# Changing a minibinder against the Impact N-terminal domain-containing protein

The target is the Impact N-terminal domain-containing protein, or possibly one domain of it.

Target sequence: MRQLTGVISDRGSKYAVSGGPVGDKSGVDAFLKTLKRDKKFAKATHNSWAVLLTDGTPLKNDDGESGAGMVILRMLEREALMDHVIVVTRWYGGKQLGGDRFRHVQDCVHAYLEALRAG

Starting binder sequence: QNEEEEARMFMLFFDLADKFNELGMTIKEFKKIIKKEAKKFSPEMRKIFYELLDSAIKQIKSGKIKGFKQ

This is the structural model for those sequences.
């Protein structure tokens, strides 16, 4: 599991991004279970995720952050990054963020992809 | 890829979702406004906008998203 914490802090909301190789839905479930062994992530407001499997199956879940799964998925598609789940985690800070949530999800995935390319 | 149109579409969706939640609007009202705004986008982005709407409705009905009136 590769993980970046403290990626964004905005109006009390905080963001982290996690990811790693998975081969199917069962692998995604195991990844999420491992992530949520950390109580901070288990109690996060949202753990939104997506993966593009090489069998052609796109999988995603907003986990209550409506639209976030699609943002992640479309970024994976543009990168042609297969069999790699990305989870964007948000701890709600008491204020609605509106459209800025798009930019924050996008920025988290960008930061993850940069870290992945760097090795 | 038309990343500018995609960004405008997602930002609008997130803005509308928060606004409707804050105002306690009905699912019917949310659907009506999303469908009206969808006409402003290309067919590709309009399809995605509708997918976002359908997903949001499922989450509202399941209790994952709160604040909407029935």
């Amino acid at each position: 599991m590769r993980q970046l914490t403290g990626v964004i802090s905005d109006r009390g909301s905080k963001y982290a991004v996690s990811g790693g190789p998975v081969g199917d839905k069962s692998g995604v479930d195991a990844f999420l279970k491992t992530l949520k062994r950390d109580k901070k992530f288990a109690k996060a407001t949202h753990n939104s995720w997506a993966v593009l499997l090489t069998d052609g199956t796109p999988l995603k879940n907003d986990d209550g952050e409506s639209g976030a799964g699609m943002v992640i998925l479309r970024m994976l598609e543009r990168e042609a990054l297969m069999d790699h789940v990305i989870v964007v985690t948000r701890w709600y800070g008491g204020k609605q963020l509106g459209g800025d949530r798009f930019r924050h999800v996008q920025d988290c995935v960008h930061a993850y992809l940069e870290a992945l390319r760097a090795g | 890829q038309n990343e500018e149109e995609e960004a405008r579409m997602f930002m609008l969706f997130f803005d509308l979702a928060d606004k409707f939640n804050e105002l306690g609007m009905t699912i019917k009202e949310f659907k009506k406004i999303i469908k009206k705004e969808a006409k402003k986008f290309s067919p590709e982005m309009r399809k995605i906008f509708y997918e976002l709407l359908d997903s949001a409705i499922k989450q509202i009905k399941s209790g994952k998203i709160k604040g909407f009136k029935q």

Every structure here, and every gain, loss or lack of change in binding, is computed rather than measured.

Trial 1. F14E+D15H+M45Q greatly reduces predicted binding relative to the starting design. On the binder's first helix, F14 sits against target G67, V71, R101 and F102, and D15 hydrogen-bonds to the backbone of target G99. Binder M45, on the third helix, only grazes target R74. The variant cannot be placed reliably, so its contacts are unknown. Putting a charge in place of a well-packed ring is a likely cost, though the three changes cannot be separated.

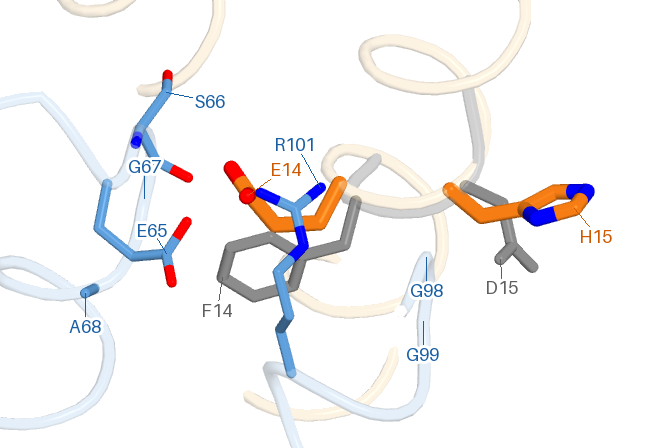
F14E+D15H laid onto the earlier design's pose near target G67, G99 and R101, with old side chains gray, new ones orange and target residues blue. Only one of the repeated predictions is pictured each time, with dashes for its possible hydrogen bonds; the text goes by what most predictions agree on, which may be fewer bonds.

Trial 2. With D18M+E51M+K64L, predicted binding is sharply reduced. Binder D18 normally forms a salt bridge with target R101 and a hydrogen bond to the G98 backbone. Binder E51 rests against target M70, and K64, in a binder loop, pairs with target D63. No dependable pose emerges, but hydrophobic replacements cannot make either salt bridge, which may explain the loss.

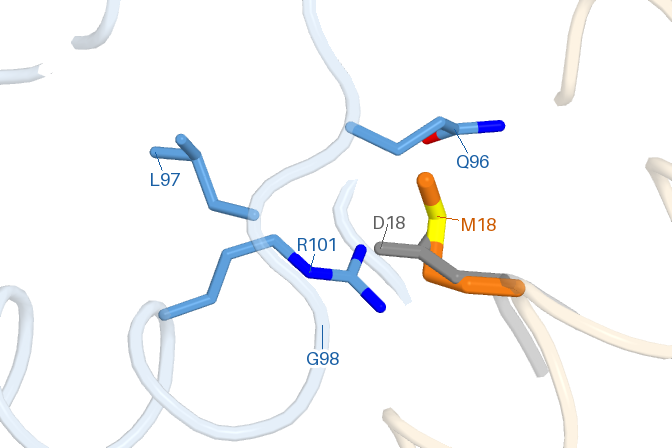
D18M overlaid on the earlier design's pose, beside target Q96, L97, G98 and R101.

Trial 3. F10L+D15N also reduces predicted binding greatly, leaving the starting design as the current lead. Binder F10 lies against target M70, V71, R74 and F102, a largely hydrophobic patch that the smaller leucine may fill poorly. Asparagine also removes the charge of binder D15 beside target G99. The variant's placement is uncertain, and either change could be responsible.

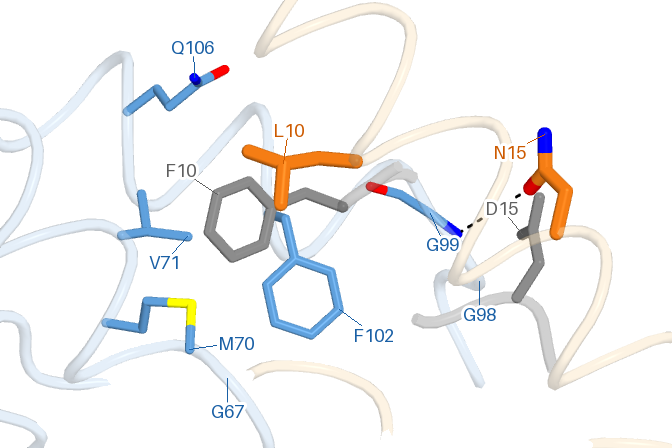
F10L+D15N near target M70, V71, G99 and F102.

Trial 4. E3L+Q59E+I65V improves predicted binding and becomes the current lead. Binder position 3 trades a salt bridge with target R78 for packing against it. Binder Q59 hydrogen-bonds to target D62 and the G64 backbone, whereas E59 bonds to the backbone of both D63 and G64, despite sitting near the like charge of D62. Binder V65 gives up isoleucine's packing against target G64 and just brushes S66. The backbone bonds may outweigh the repulsion, but this trial isolates no change.

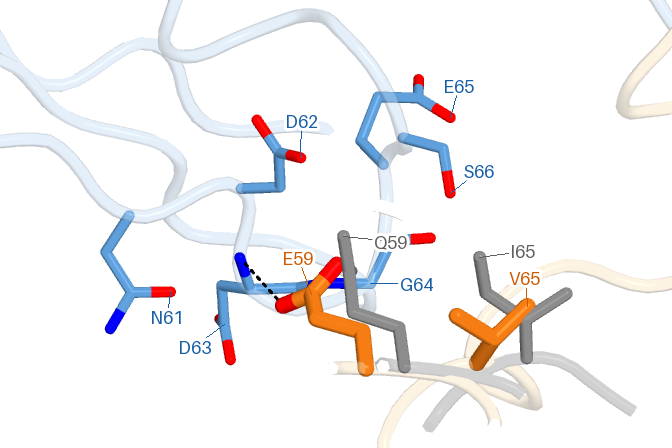
Q59E+I65V beside target D62, D63, G64 and S66.

Trial 5. A7S leaves predicted binding essentially unchanged and is not kept. Alanine and serine both fit against target F102, suggesting that either small side chain serves. Elsewhere, binder D15 loses its contacts with target G98 and G99, while binder D18 gains a hydrogen bond to the target L97 backbone.

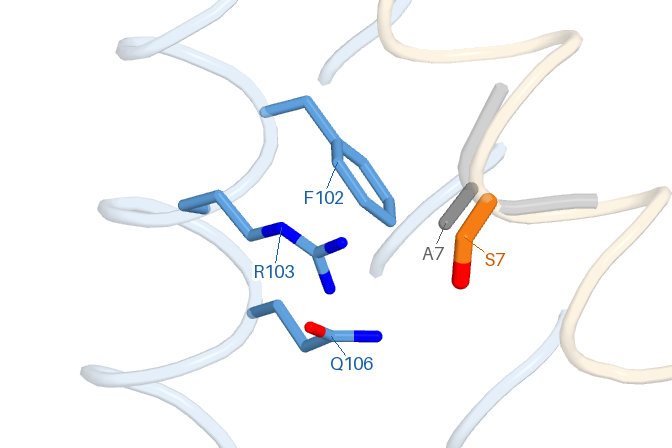
A7S with target F102, R103 and Q106.

Trial 6. After F14Y+F68W+Q70Y, predicted binding is much reduced. Binder Y14 hydrogen-bonds to the backbone of target S66 and A68 but loses phenylalanine's packing with V71 and its backbone bond to R101. In the binder's tail, W68 loses contact with target Y92, and Y70 only skims the surface. Binder E59 also loses its backbone bonds. The added hydroxyl may pull ring 14 from its seat, although the tail changes could contribute.

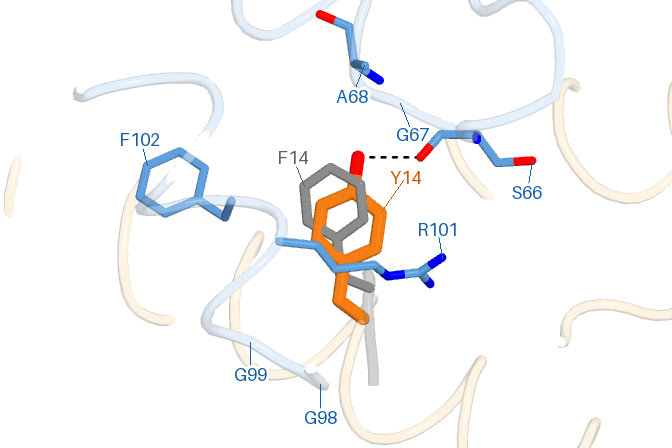
F14Y among target S66, G67, A68, R101 and F102.

Trial 7. A17V improves predicted binding and is carried forward. On the first helix, alanine scarcely reaches target R101, whereas valine settles against target S66. As the only change, it earns the credit, probably because its two extra methyl groups fill a small gap beside the target loop.

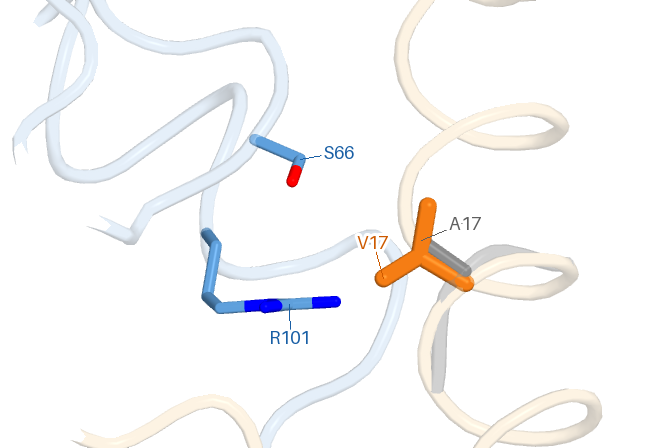
A17V with target S66 and R101.

Trial 8. L52Y+G67N brings a large reduction in predicted binding. Binder L52, on the third helix, leans on target M70, while the binder's loop residue G67 lightly touches target H46 and G64. Tyrosine may be too bulky, or the loop may need glycine's flexibility. Without a trustworthy pose, the contacts cannot decide.

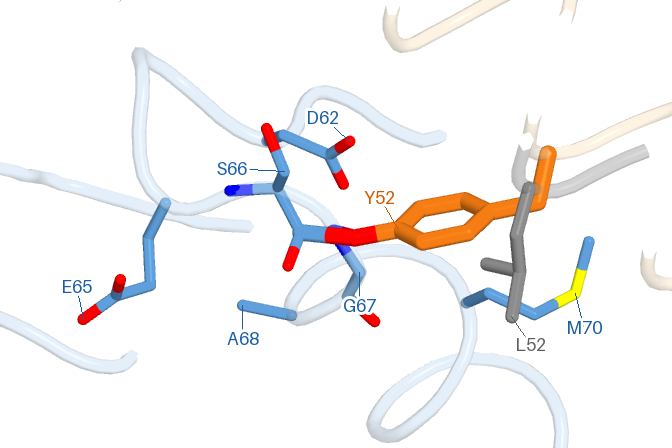
L52Y near target S66, G67 and M70.

Trial 9. For L3E+D15Y+V17Q, predicted binding is greatly reduced. Binder E3 regains its salt bridge with target R78, and binder Q17 replaces valine's packing with hydrogen bonds to target S66 and R101. Binder Y15 hardly meets target G98 and G99, losing aspartate's backbone hydrogen bond. New polar contacts must repay the cost of shedding water, and these may not cover what is lost.

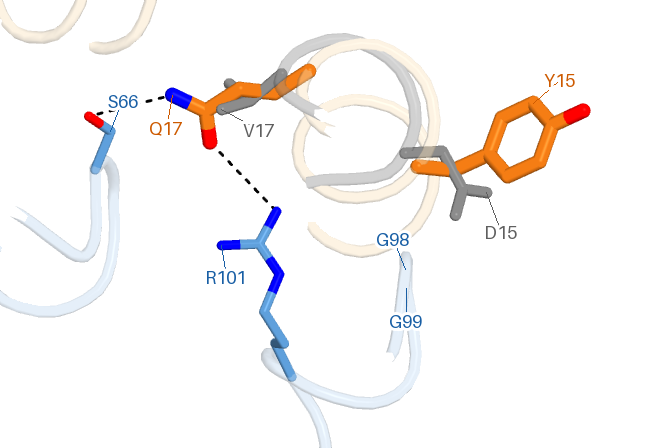
V17Q+D15Y with target S66, G98, G99 and R101.

Trial 10. L3M+F14S strongly reduces predicted binding. Binder M3 lies against target R78, as leucine does. Binder S14 keeps the backbone hydrogen bond to target R101 and touches G99, but no longer reaches G67, V71 or F102. The missing ring is the likelier cause, consistent with the losses in both earlier trials that replace F14.

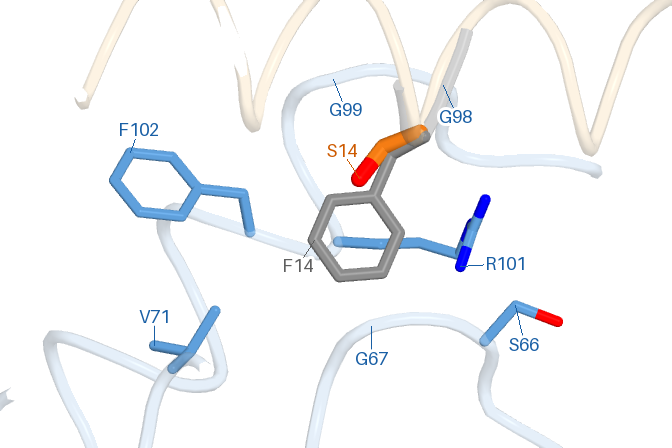
F14S among target G67, V71, G99, R101 and F102.

Trial 11. With M11Y+N21A, predicted binding is improved, and both changes join the current lead. Binder Y11 preserves methionine's packing against target G99 and F102 and adds a hydrogen bond to D100. Binder A21 gives up only a marginal contact with target Q96. Tyrosine seems suited to a spot where hydrophobic surface borders an acidic residue, though N21A may share the credit.

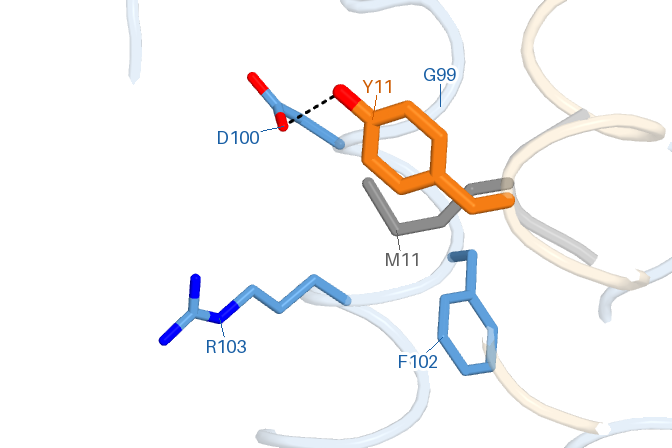
M11Y beside target G99, D100 and F102.

Trial 12. L3I+Y11A reduces predicted binding. Binder I3 no longer holds against target R78, and binder A11 loses the bond to target D100 while barely reaching G99 and F102. Both changes remove packing from the first helix, so both may matter.

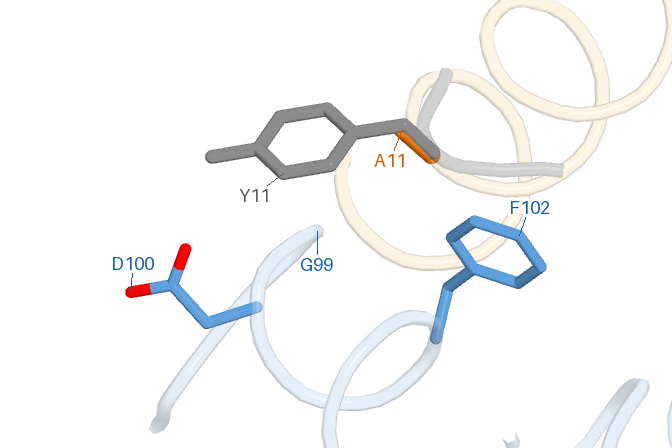
Y11A with target G99, D100 and F102.

Trial 13. D15Y+V17Q+L53A leaves predicted binding greatly reduced. Again binder Y15 loses the bond to the target G99 backbone, while binder Q17 bonds to target S66 and R101. Binder position 53 makes no lasting target contact either way, though alanine could weaken the fold. The repeat of trial 9's result points toward the shared pair of changes without separating them.

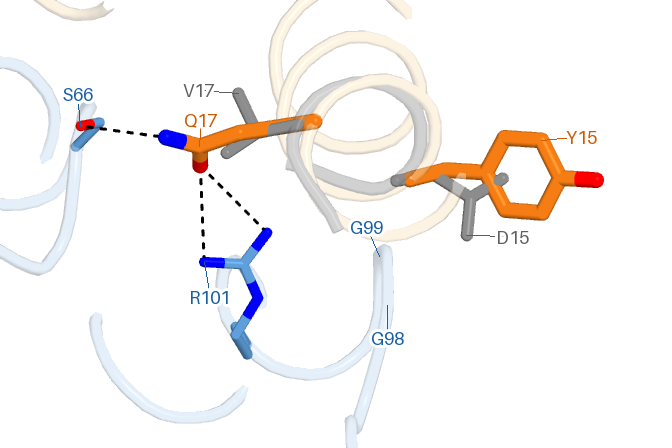
V17Q+D15Y near target S66, G98, G99 and R101.

Trial 14. E59N reduces predicted binding. The shorter, neutral side chain removes the like charge near target D62 and bonds to S66, but gives up the backbone bonds to D63 and G64. Binder K64 also loses its salt bridge with target D63, and binder V17 its packing with target S66. Holding this loop appears to matter more than relieving the repulsion.

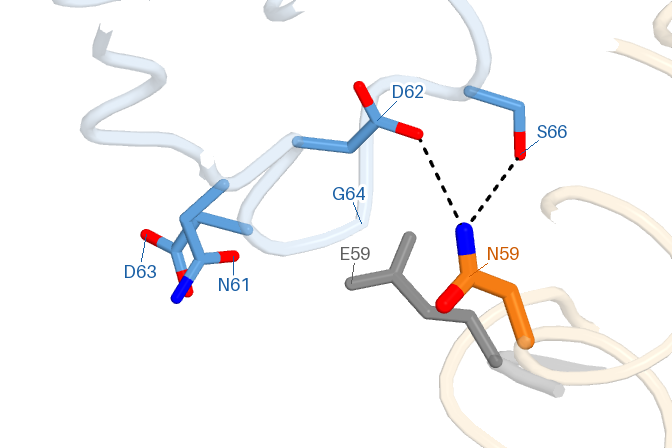
E59N beside target D62, D63, G64 and S66.

Trial 15. With F13Q alone, predicted binding is greatly reduced. Binder F13 rests against target S66, whereas glutamine finds no stable partner, and binder E59, K64 and V65 lose some contacts with target D63 and G64. The ring's modest direct contact hardly explains so large an effect, so it may also brace the binder around this loop.

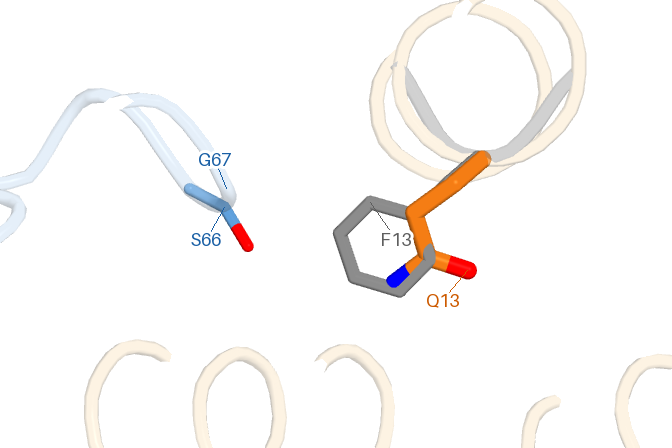
F13Q with target S66 and G67.

Trial 16. E6H reduces predicted binding, so the current lead stands. Binder E6 forms salt bridges with target R74 and R78, while histidine offers only a hydrogen bond to R74. The bridge from binder E44 to target R74 also disappears. A mostly neutral side chain is probably a poorer match for these arginines.

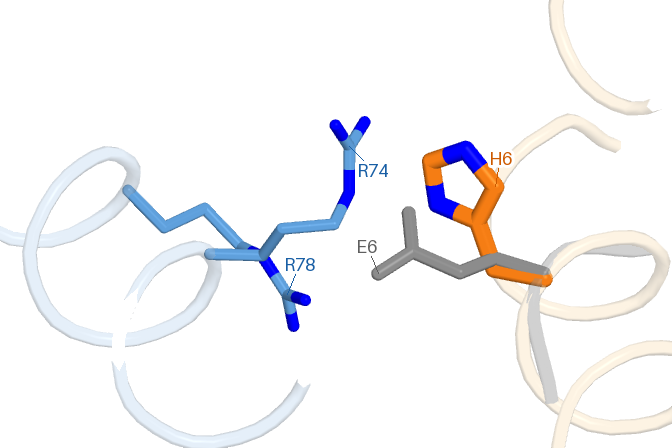
E6H with target R74 and R78.

The best design overall comes from trial 11 and carries E3L+M11Y+A17V+N21A+Q59E+I65V. Its predicted binding is greatly improved over the start, and its interface is modelled with confidence.

Final binder sequence: QNLEEEARMFYLFFDLVDKFAELGMTIKEFKKIIKKEAKKFSPEMRKIFYELLDSAIKEIKSGKVKGFKQ

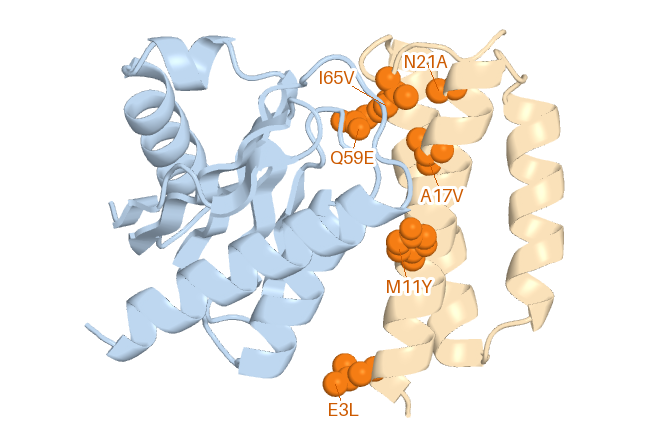
The final complex, with the target pale blue, the binder pale orange and side chains that differ from the start as orange spheres.

The predictions favor a binder whose first helix lays phenylalanines at positions 10 and 14 over the target surface around V71 and F102, with F13 and a compact valine at 17 against target S66. A small residue suits binder position 7, and tyrosine at 11 can both pack and reach target D100. Binder L3, I48 and L52 add packing against target R78, R74 and M70, respectively.

Around this core, the predictions favor acidic binder residues: E6 for target R74 and R78, D15 for the G99 backbone, D18 for R101, and E59 for the backbone of D63 and G64. Binder K64 supplies a positive partner for target D63. Single changes support E6, F13, V17 and E59 most directly, while most other preferences rest on combined changes or modelled contacts. The predictions argue against shrinking the central rings or making them polar, removing these acidic anchors, and placing bulkier residues together at binder positions 15 and 17, even when new hydrogen bonds appear.